User: The target is an FrmR-family DNA-binding transcriptional regulator from Actinomycetota.

Target sequence: MSGTTKGDLFLRLRRIEGQIRGISKMVEEDRYCPEILDQVSAATRALERVALAILDDHVSHCVVEAVKLGGEEQEAKLREASTAIARLVRT

Starting nanobody, numbered sequentially: QVQLVESGGGLVQSGDSLRLSCTASGRDFSNYDFGWYRQAPGKRRELVADINTLGDPLYADSVKGRFTISRDNTKDTVYLQMNSLKPEDTAVYYCNAWNFLTNKEYWGKGTQVTVSS

Here is the predicted structure of the unmutated complex.
Amino acid sequence: MSGTTKGDLFLRLRRIEGQIRGISKMVEEDRYCPEILDQVSAATRALERVALAILDDHVSHCVVEAVKLGGEEQEAKLREASTAIARLVRT
Amino acid sequence: QVQLVESGGGLVQSGDSLRLSCTASGRDFSNYDFGWYRQAPGKRRELVADINTLGDPLYADSVKGRFTISRDNTKDTVYLQMNSLKPEDTAVYYCNAWNFLTNKEYWGKGTQVTVSS
């Protein structure tokens, strides 16, 4: 995982930590349930964006390495990328 | 809603220290996570440091060991202590507040820090 991607992911995850803390506080305070559900939905979408960023970084790495390798090793690297995509789709 | 006012910027020499302050006006200071961002001419705005409501700090690699973020909930103020300043630290520094209950974000107007060699 590249240093730039790693830094960006860490910042996104920092924000998601805060969102979870906010949800916990809202539950403790017996806030209006639809308001809490809105924040759960926001945190879920934020995590989905993190997952897509991780996948994008991995697939990009596989493509770059495959170009360098050629032949059967190239095909194996491209299958690795397809496997990662299939894993995310299944969730 | 919250308004943020930064202060403490200025012109200093390499190796000097500065302390930035960000005073928040509005309710519920404890419901906010705070951060300092900076933007140098011709560069993108970048995170320098943030601090959550629990007091847990996060630093960019470029400032670790030199900068310290802190918050004083009794004064509704966030500080950035900047030690061993370098010309590369020259930028406009912005205070950022993020309400972790509502997911809303607020920015200050910024304060200029210039470090001459």

Advisor: Every structure and binding effect here comes from a model, and none is an experimental result.

User: What happens with the nanobody mutations N31M in CDR1 and N52P, L54F and L58D in CDR2?

Advisor: The starting nanobody, our template, has no reliable placement on the target, so the old residues have no assignable partners. This step is predicted to diminish binding. The mutant cannot be placed either, which leaves the cause unclear.

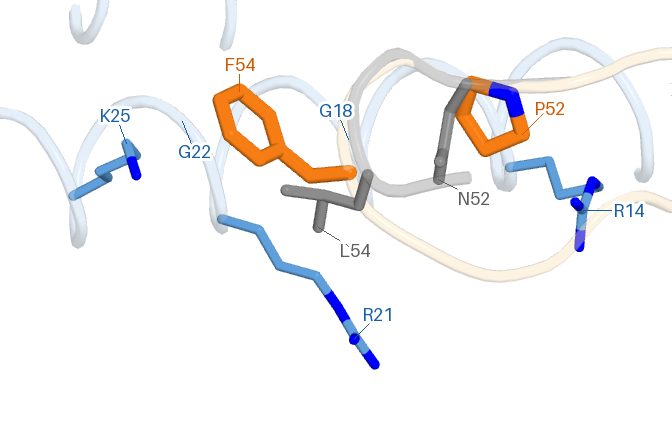
L54F and N52P near target R14, R21 and K25, with the old binder overlaid on the new pose, old side chains gray, new ones orange and target residues blue. The close-ups each come from a single predicted structure, whose polar contacts are dashed; the text goes by what most predictions agree on, which may be fewer bonds.

User: What about N31E with W98S in CDR3?

Advisor: Neither old residue has a known contact. The pair is predicted to diminish binding and is dropped. Losing a large aromatic surface could matter, but no dependable pose shows it.

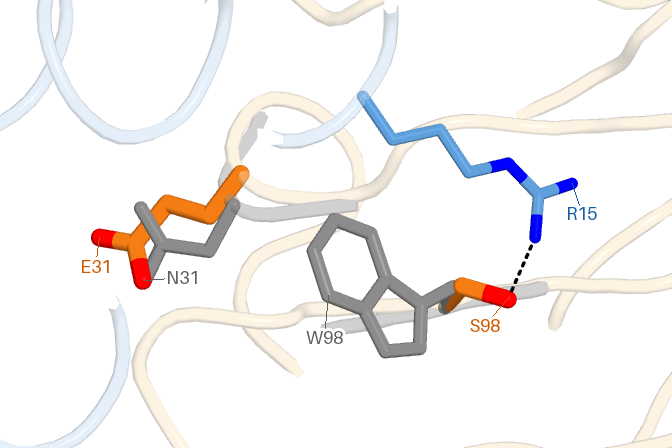
W98S and N31E with target R15, old binder overlaid on the new pose.

User: And N31T, T53L and N103A, one in each loop?

Advisor: These replace polar residues whose partners are unknown. Binding is predicted to diminish, with no contacts to explain why, and the template stays.

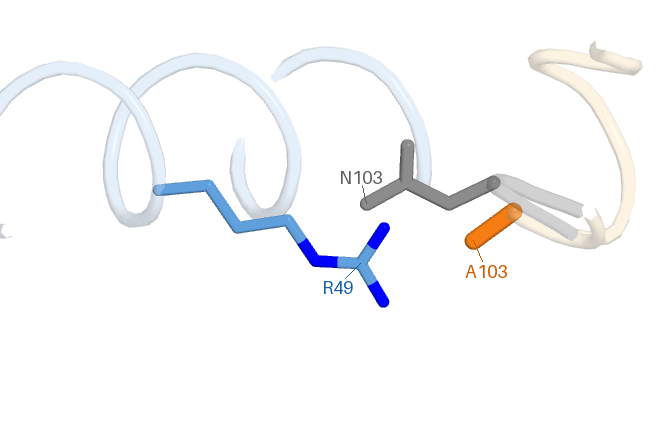
N103A with target R49, old binder overlaid on the new pose.

User: What do D33V in CDR1 and E105R in CDR3 do?

Advisor: They remove two acids with no established contacts, and are predicted to diminish binding. The placement remains uncertain, though added positive charge may suit this arginine-rich target poorly. Neither is kept.

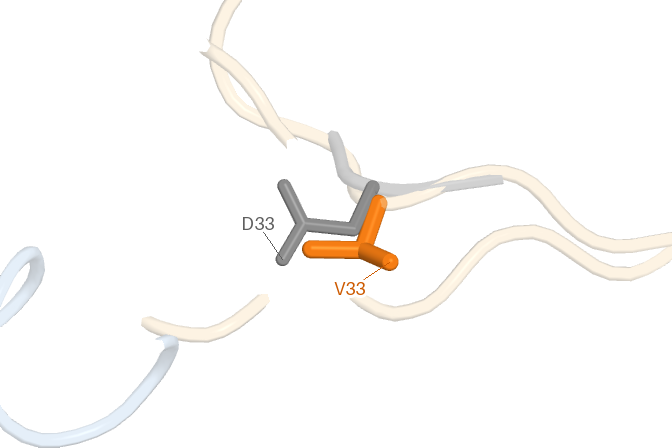
D33V, old binder overlaid on the new pose, with no target residue close enough to draw.

User: How about D33E with D50E in CDR2?

Advisor: Both aspartates, again without known partners, grow by one carbon. That is predicted to diminish binding, so they stay. Since charge is preserved, reach may matter, but the pose is too uncertain to tell.

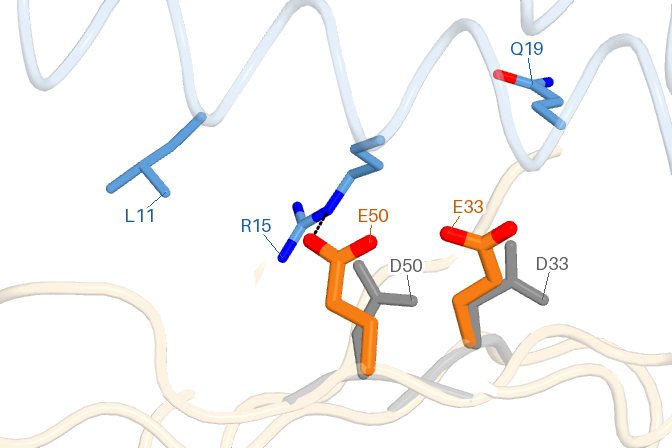
D33E and D50E with target L11, R15 and Q19, old binder overlaid on the new pose.

User: What of S30D, L58R, F100H and E105W?

Advisor: The old residues, spread over all three loops, have no trustworthy contacts. Together the mutations are predicted to diminish binding and are set aside. No clear interface emerges to suggest a reason.

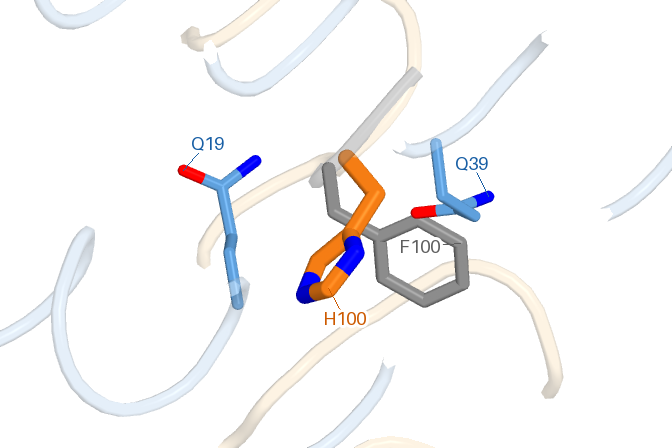
F100H with target Q19 and Q39, old binder overlaid on the new pose.

User: How do D28G, N31D and N52D fare?

Advisor: One acid leaves and two arrive, at CDR1 and CDR2 sites with unknown partners. Predicted binding is essentially unchanged. The nanobody still has no settled position, and the template stands.

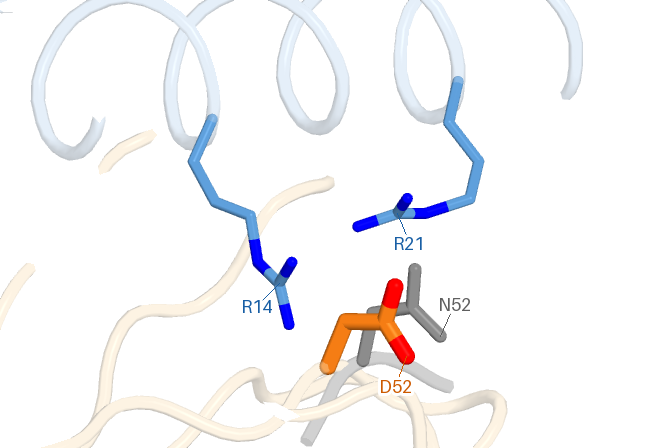
N52D with target R14 and R21.

User: What about D50P and L101A?

Advisor: Neither the CDR2 acid nor the CDR3 leucine has a defined contact. Replacing them is predicted to diminish binding, so both remain. Proline might strain the backbone and alanine offers less surface, but no reliable pose supports either guess.

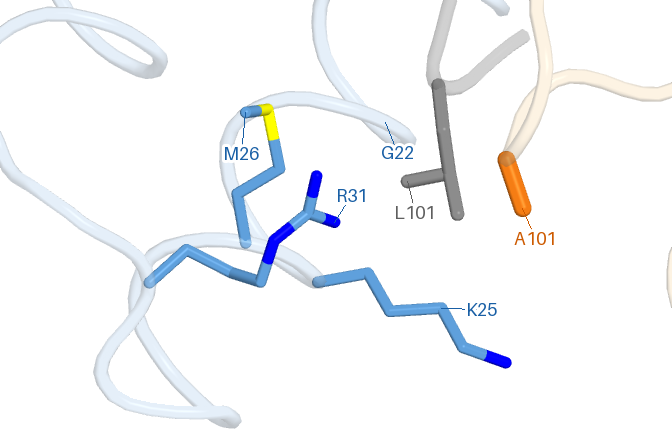
L101A with target G22, K25, M26 and R31.

User: And D33N, N52R and W98Y?

Advisor: What the old residues touch is undetermined. This step is predicted to diminish binding and is discarded. The mutant is also hard to place, though a shift toward positive charge is again a possible cause.

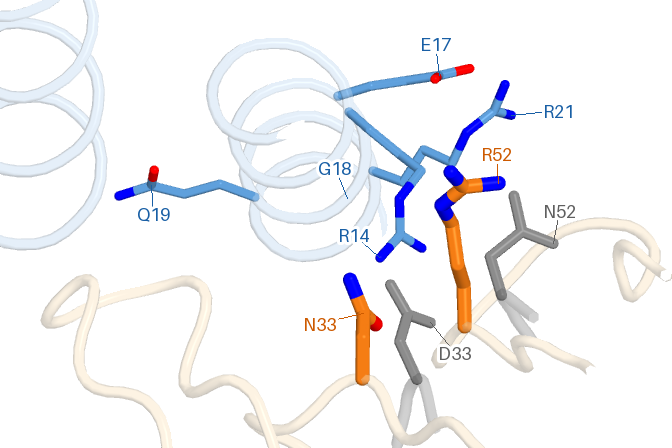
N52R and D33N with target R14, E17, Q19 and R21.

User: What happens with D33L, F100H, L101A and E105Y?

Advisor: These CDR1 and CDR3 sites have no assigned partners. The combination is predicted to diminish binding, and no contacts single out a culprit. The template is unchanged.

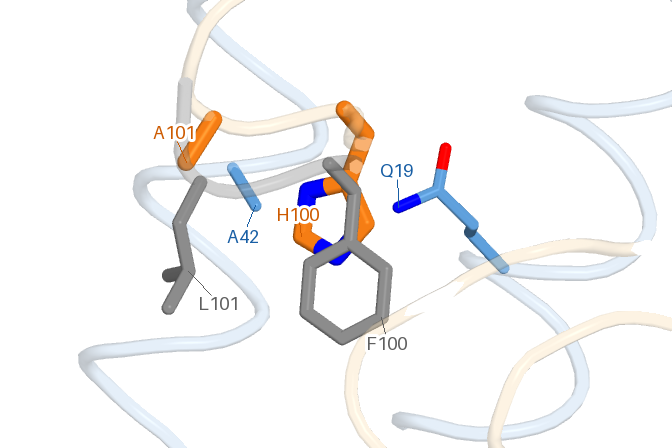
F100H and L101A with target Q19 and A42, old binder overlaid on the new pose.

User: How about S30T, F100L and T102Q?

Advisor: The old contacts are unknown, and each mutation keeps its site's polar or hydrophobic character. Predicted binding holds about level, still without a credible pose, and none is carried forward.

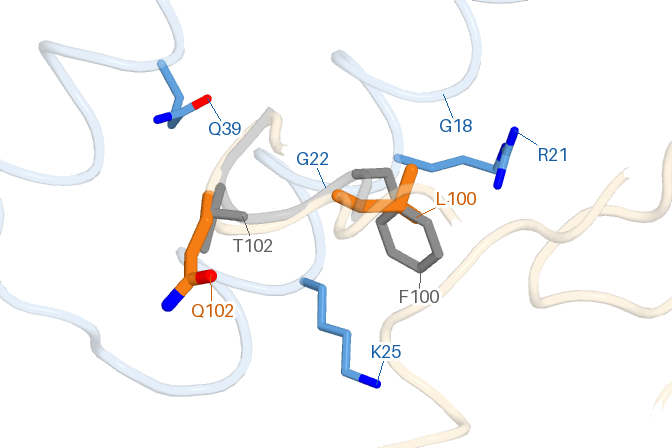
F100L and T102Q with target G18, R21, G22 and Q39.

User: What do D56K in CDR2 and F100N in CDR3 do?

Advisor: Neither old residue has a definable partner. The pair is predicted to boost binding greatly and becomes the template. A credible pose now appears: nanobody K56 hydrogen bonds through its backbone to target R14, while N100 rests against target G18.

Glycine leaves a helix backbone exposed, and a compact neighbor may allow a closer approach than phenylalanine does. Removing the acid at 56 could help too, and the two effects cannot be separated.

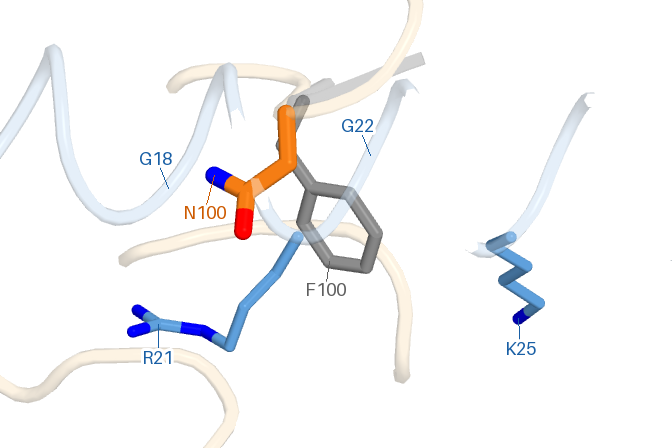
F100N with target G18, R21, G22 and K25.

User: What about N31D, N52D, L58V and N103S?

Advisor: In the template, N31 hydrogen bonds to target K25, N52 lies against target R14, and L58 touches target F10, L11 and R14. N103 contacts and hydrogen bonds to target Q19. This step is predicted to boost binding, and all four mutations are kept.

D31 now forms a salt bridge with target K25, and D52 with target R14 and R21, despite sitting near the target's acidic E17. V58 retains target F10 and R14, and S103 hydrogen bonds to target Q19 and Q39. Nanobody T53 and N96 gain hydrogen bonds to target R21 and R15 respectively, while D33 and D50 lose their bridges to target R15.

Charge matching plausibly contributes. Yet N31D and N52D made little difference earlier alongside D28G, so they may need an established pose or the accompanying mutations.

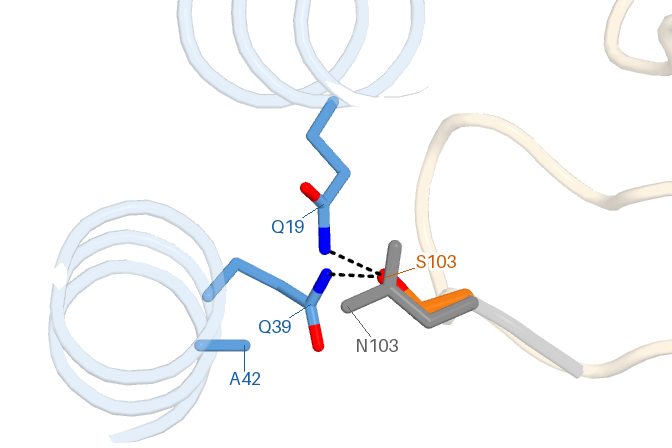
N103S with target Q19, Q39 and A42.

User: And the reversions V58L, N100F and S103N?

Advisor: V58 sits against target F10 and R14, N100 against target G18, and S103 bonds to target Q19 and Q39. Reverting them is predicted to diminish binding sharply, so the template stays.

L58 keeps the same partners, and F100 spreads across target G18, R21 and G22, but N103 only grazes the target. Nanobody T53 loses its bond to target R21, and D50 and D52 pack less against target R14, although framework Y37 and L47 reach target L11. The bulky ring may shift the nanobody despite touching more residues, but it is not tested alone.

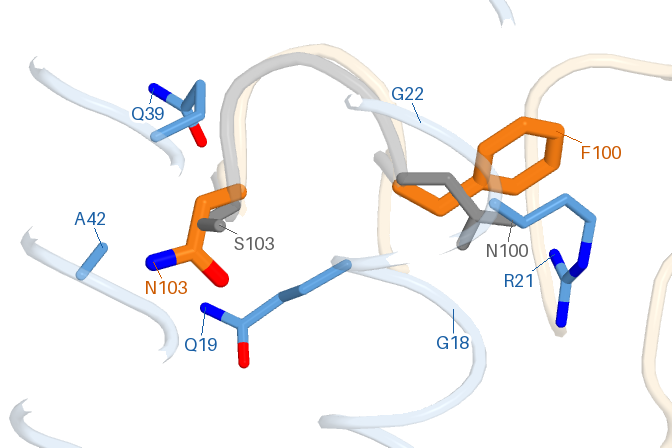
N100F and S103N with target G18, Q19, G22 and Q39.

User: How do S30D, I51L and N96W fare?

Advisor: S30 in CDR1 has no consistent contact, I51 in CDR2 brushes target R14, and N96 in CDR3 hydrogen bonds to target R15. The trio is predicted to boost binding and forms the new template.

D30 and L51 remain peripheral, while W96 packs against target R15. Nanobody D33 regains its bridge to that arginine and L47 meets target L11, though the bridges from D52 to target R21 and from E105 to target R15 disappear. Tryptophan's broad face suits arginine, making it a plausible contributor, although D30's charge might also help from a distance.

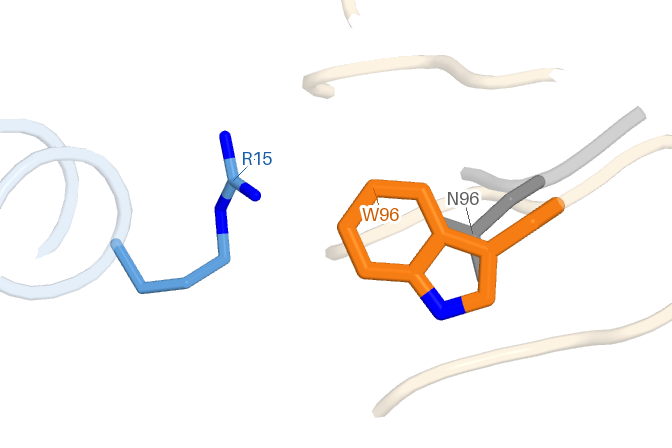
N96W with target R15.

User: What about D31G, D52E, L54F and N100V?

Advisor: D31 pairs with target K25 and D52 with target R14, while L54 leans on target R21 and N100 on target G18. Binding is predicted to diminish steeply, and the step is rejected.

The nanobody no longer has a dependable pose. A deleted charge, a longer acid, a larger ring or a branched side chain facing the helix could each be responsible.

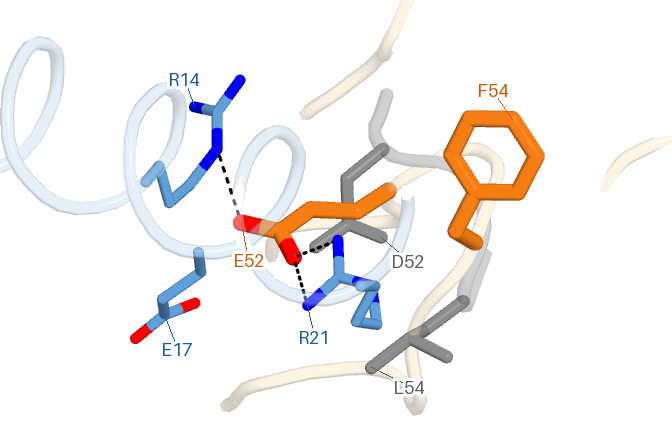
D52E and L54F with target R14, E17 and R21.

User: What happens with D50N and L51M?

Advisor: D50 touches target L11 and bridges target R14 and R15, whereas L51 only skims target R14. These mutations are predicted to diminish binding and are not kept.

N50 makes just a hydrogen bond to target R14, and M51 stays marginal. Nanobody D33 loses target R15 and L101 loses its backbone bond to target Q39, while W98 and E105 gain bonds to target R15. Neutralizing an acid between two arginines is the likelier cause, though methionine may contribute.

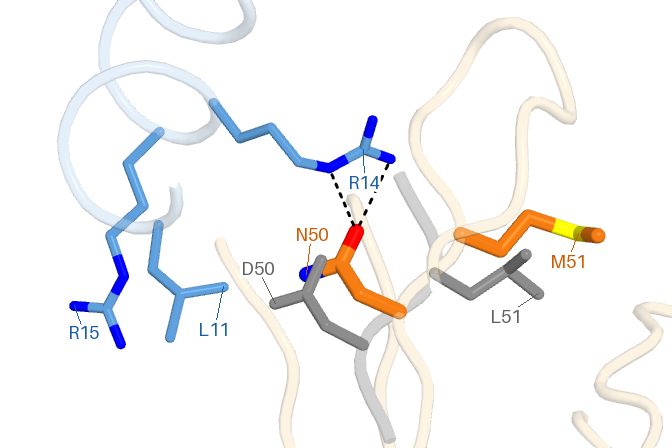
D50N and L51M with target L11, R14 and R15.

User: Which design is best overall, and what does this target want?

Advisor: The best carries S30D, N31D, I51L, N52D, D56K, L58V, N96W, F100N and N103S. It is predicted to bind far better than the start, with moderate confidence in its interface.

Final sequence: QVQLVESGGGLVQSGDSLRLSCTASGRDFDDYDFGWYRQAPGKRRELVADLDTLGKPVYADSVKGRFTISRDNTKDTVYLQMNSLKPEDTAVYYCWAWNNLTSKEYWGKGTQVTVSS

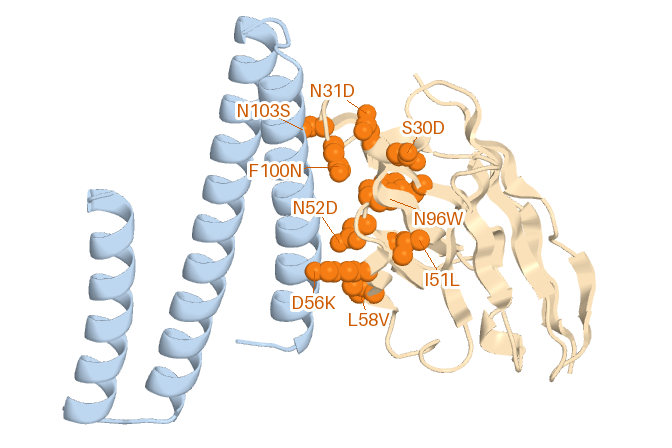
The final complex, target pale blue and nanobody pale orange, with side chains that differ from the start as orange spheres.

The predictions favor aspartates facing the target's basic helix: nanobody D31 at target K25, D33 at R15, D50 at R14 and R15, and D52 at R14. Nanobody W96 and W98 add aromatic packing on target R15. Aliphatic side chains supply further contact, with nanobody L47 on target L11, V58 on F10, L54 on R21, and L101 on G22, K25 and M26.

Small polar residues complete the favored surface: nanobody N100 against target G18, S103 bonding to Q19 and Q39, and T53 to R21. Nanobody K56 engages target R14 through its backbone, so a need for lysine is unproven.

Since every step combines mutations, these preferences are inferences. The predictions argue against neutralizing or lengthening the interface aspartates, and against bulky or hydrophobic side chains at nanobody position 100.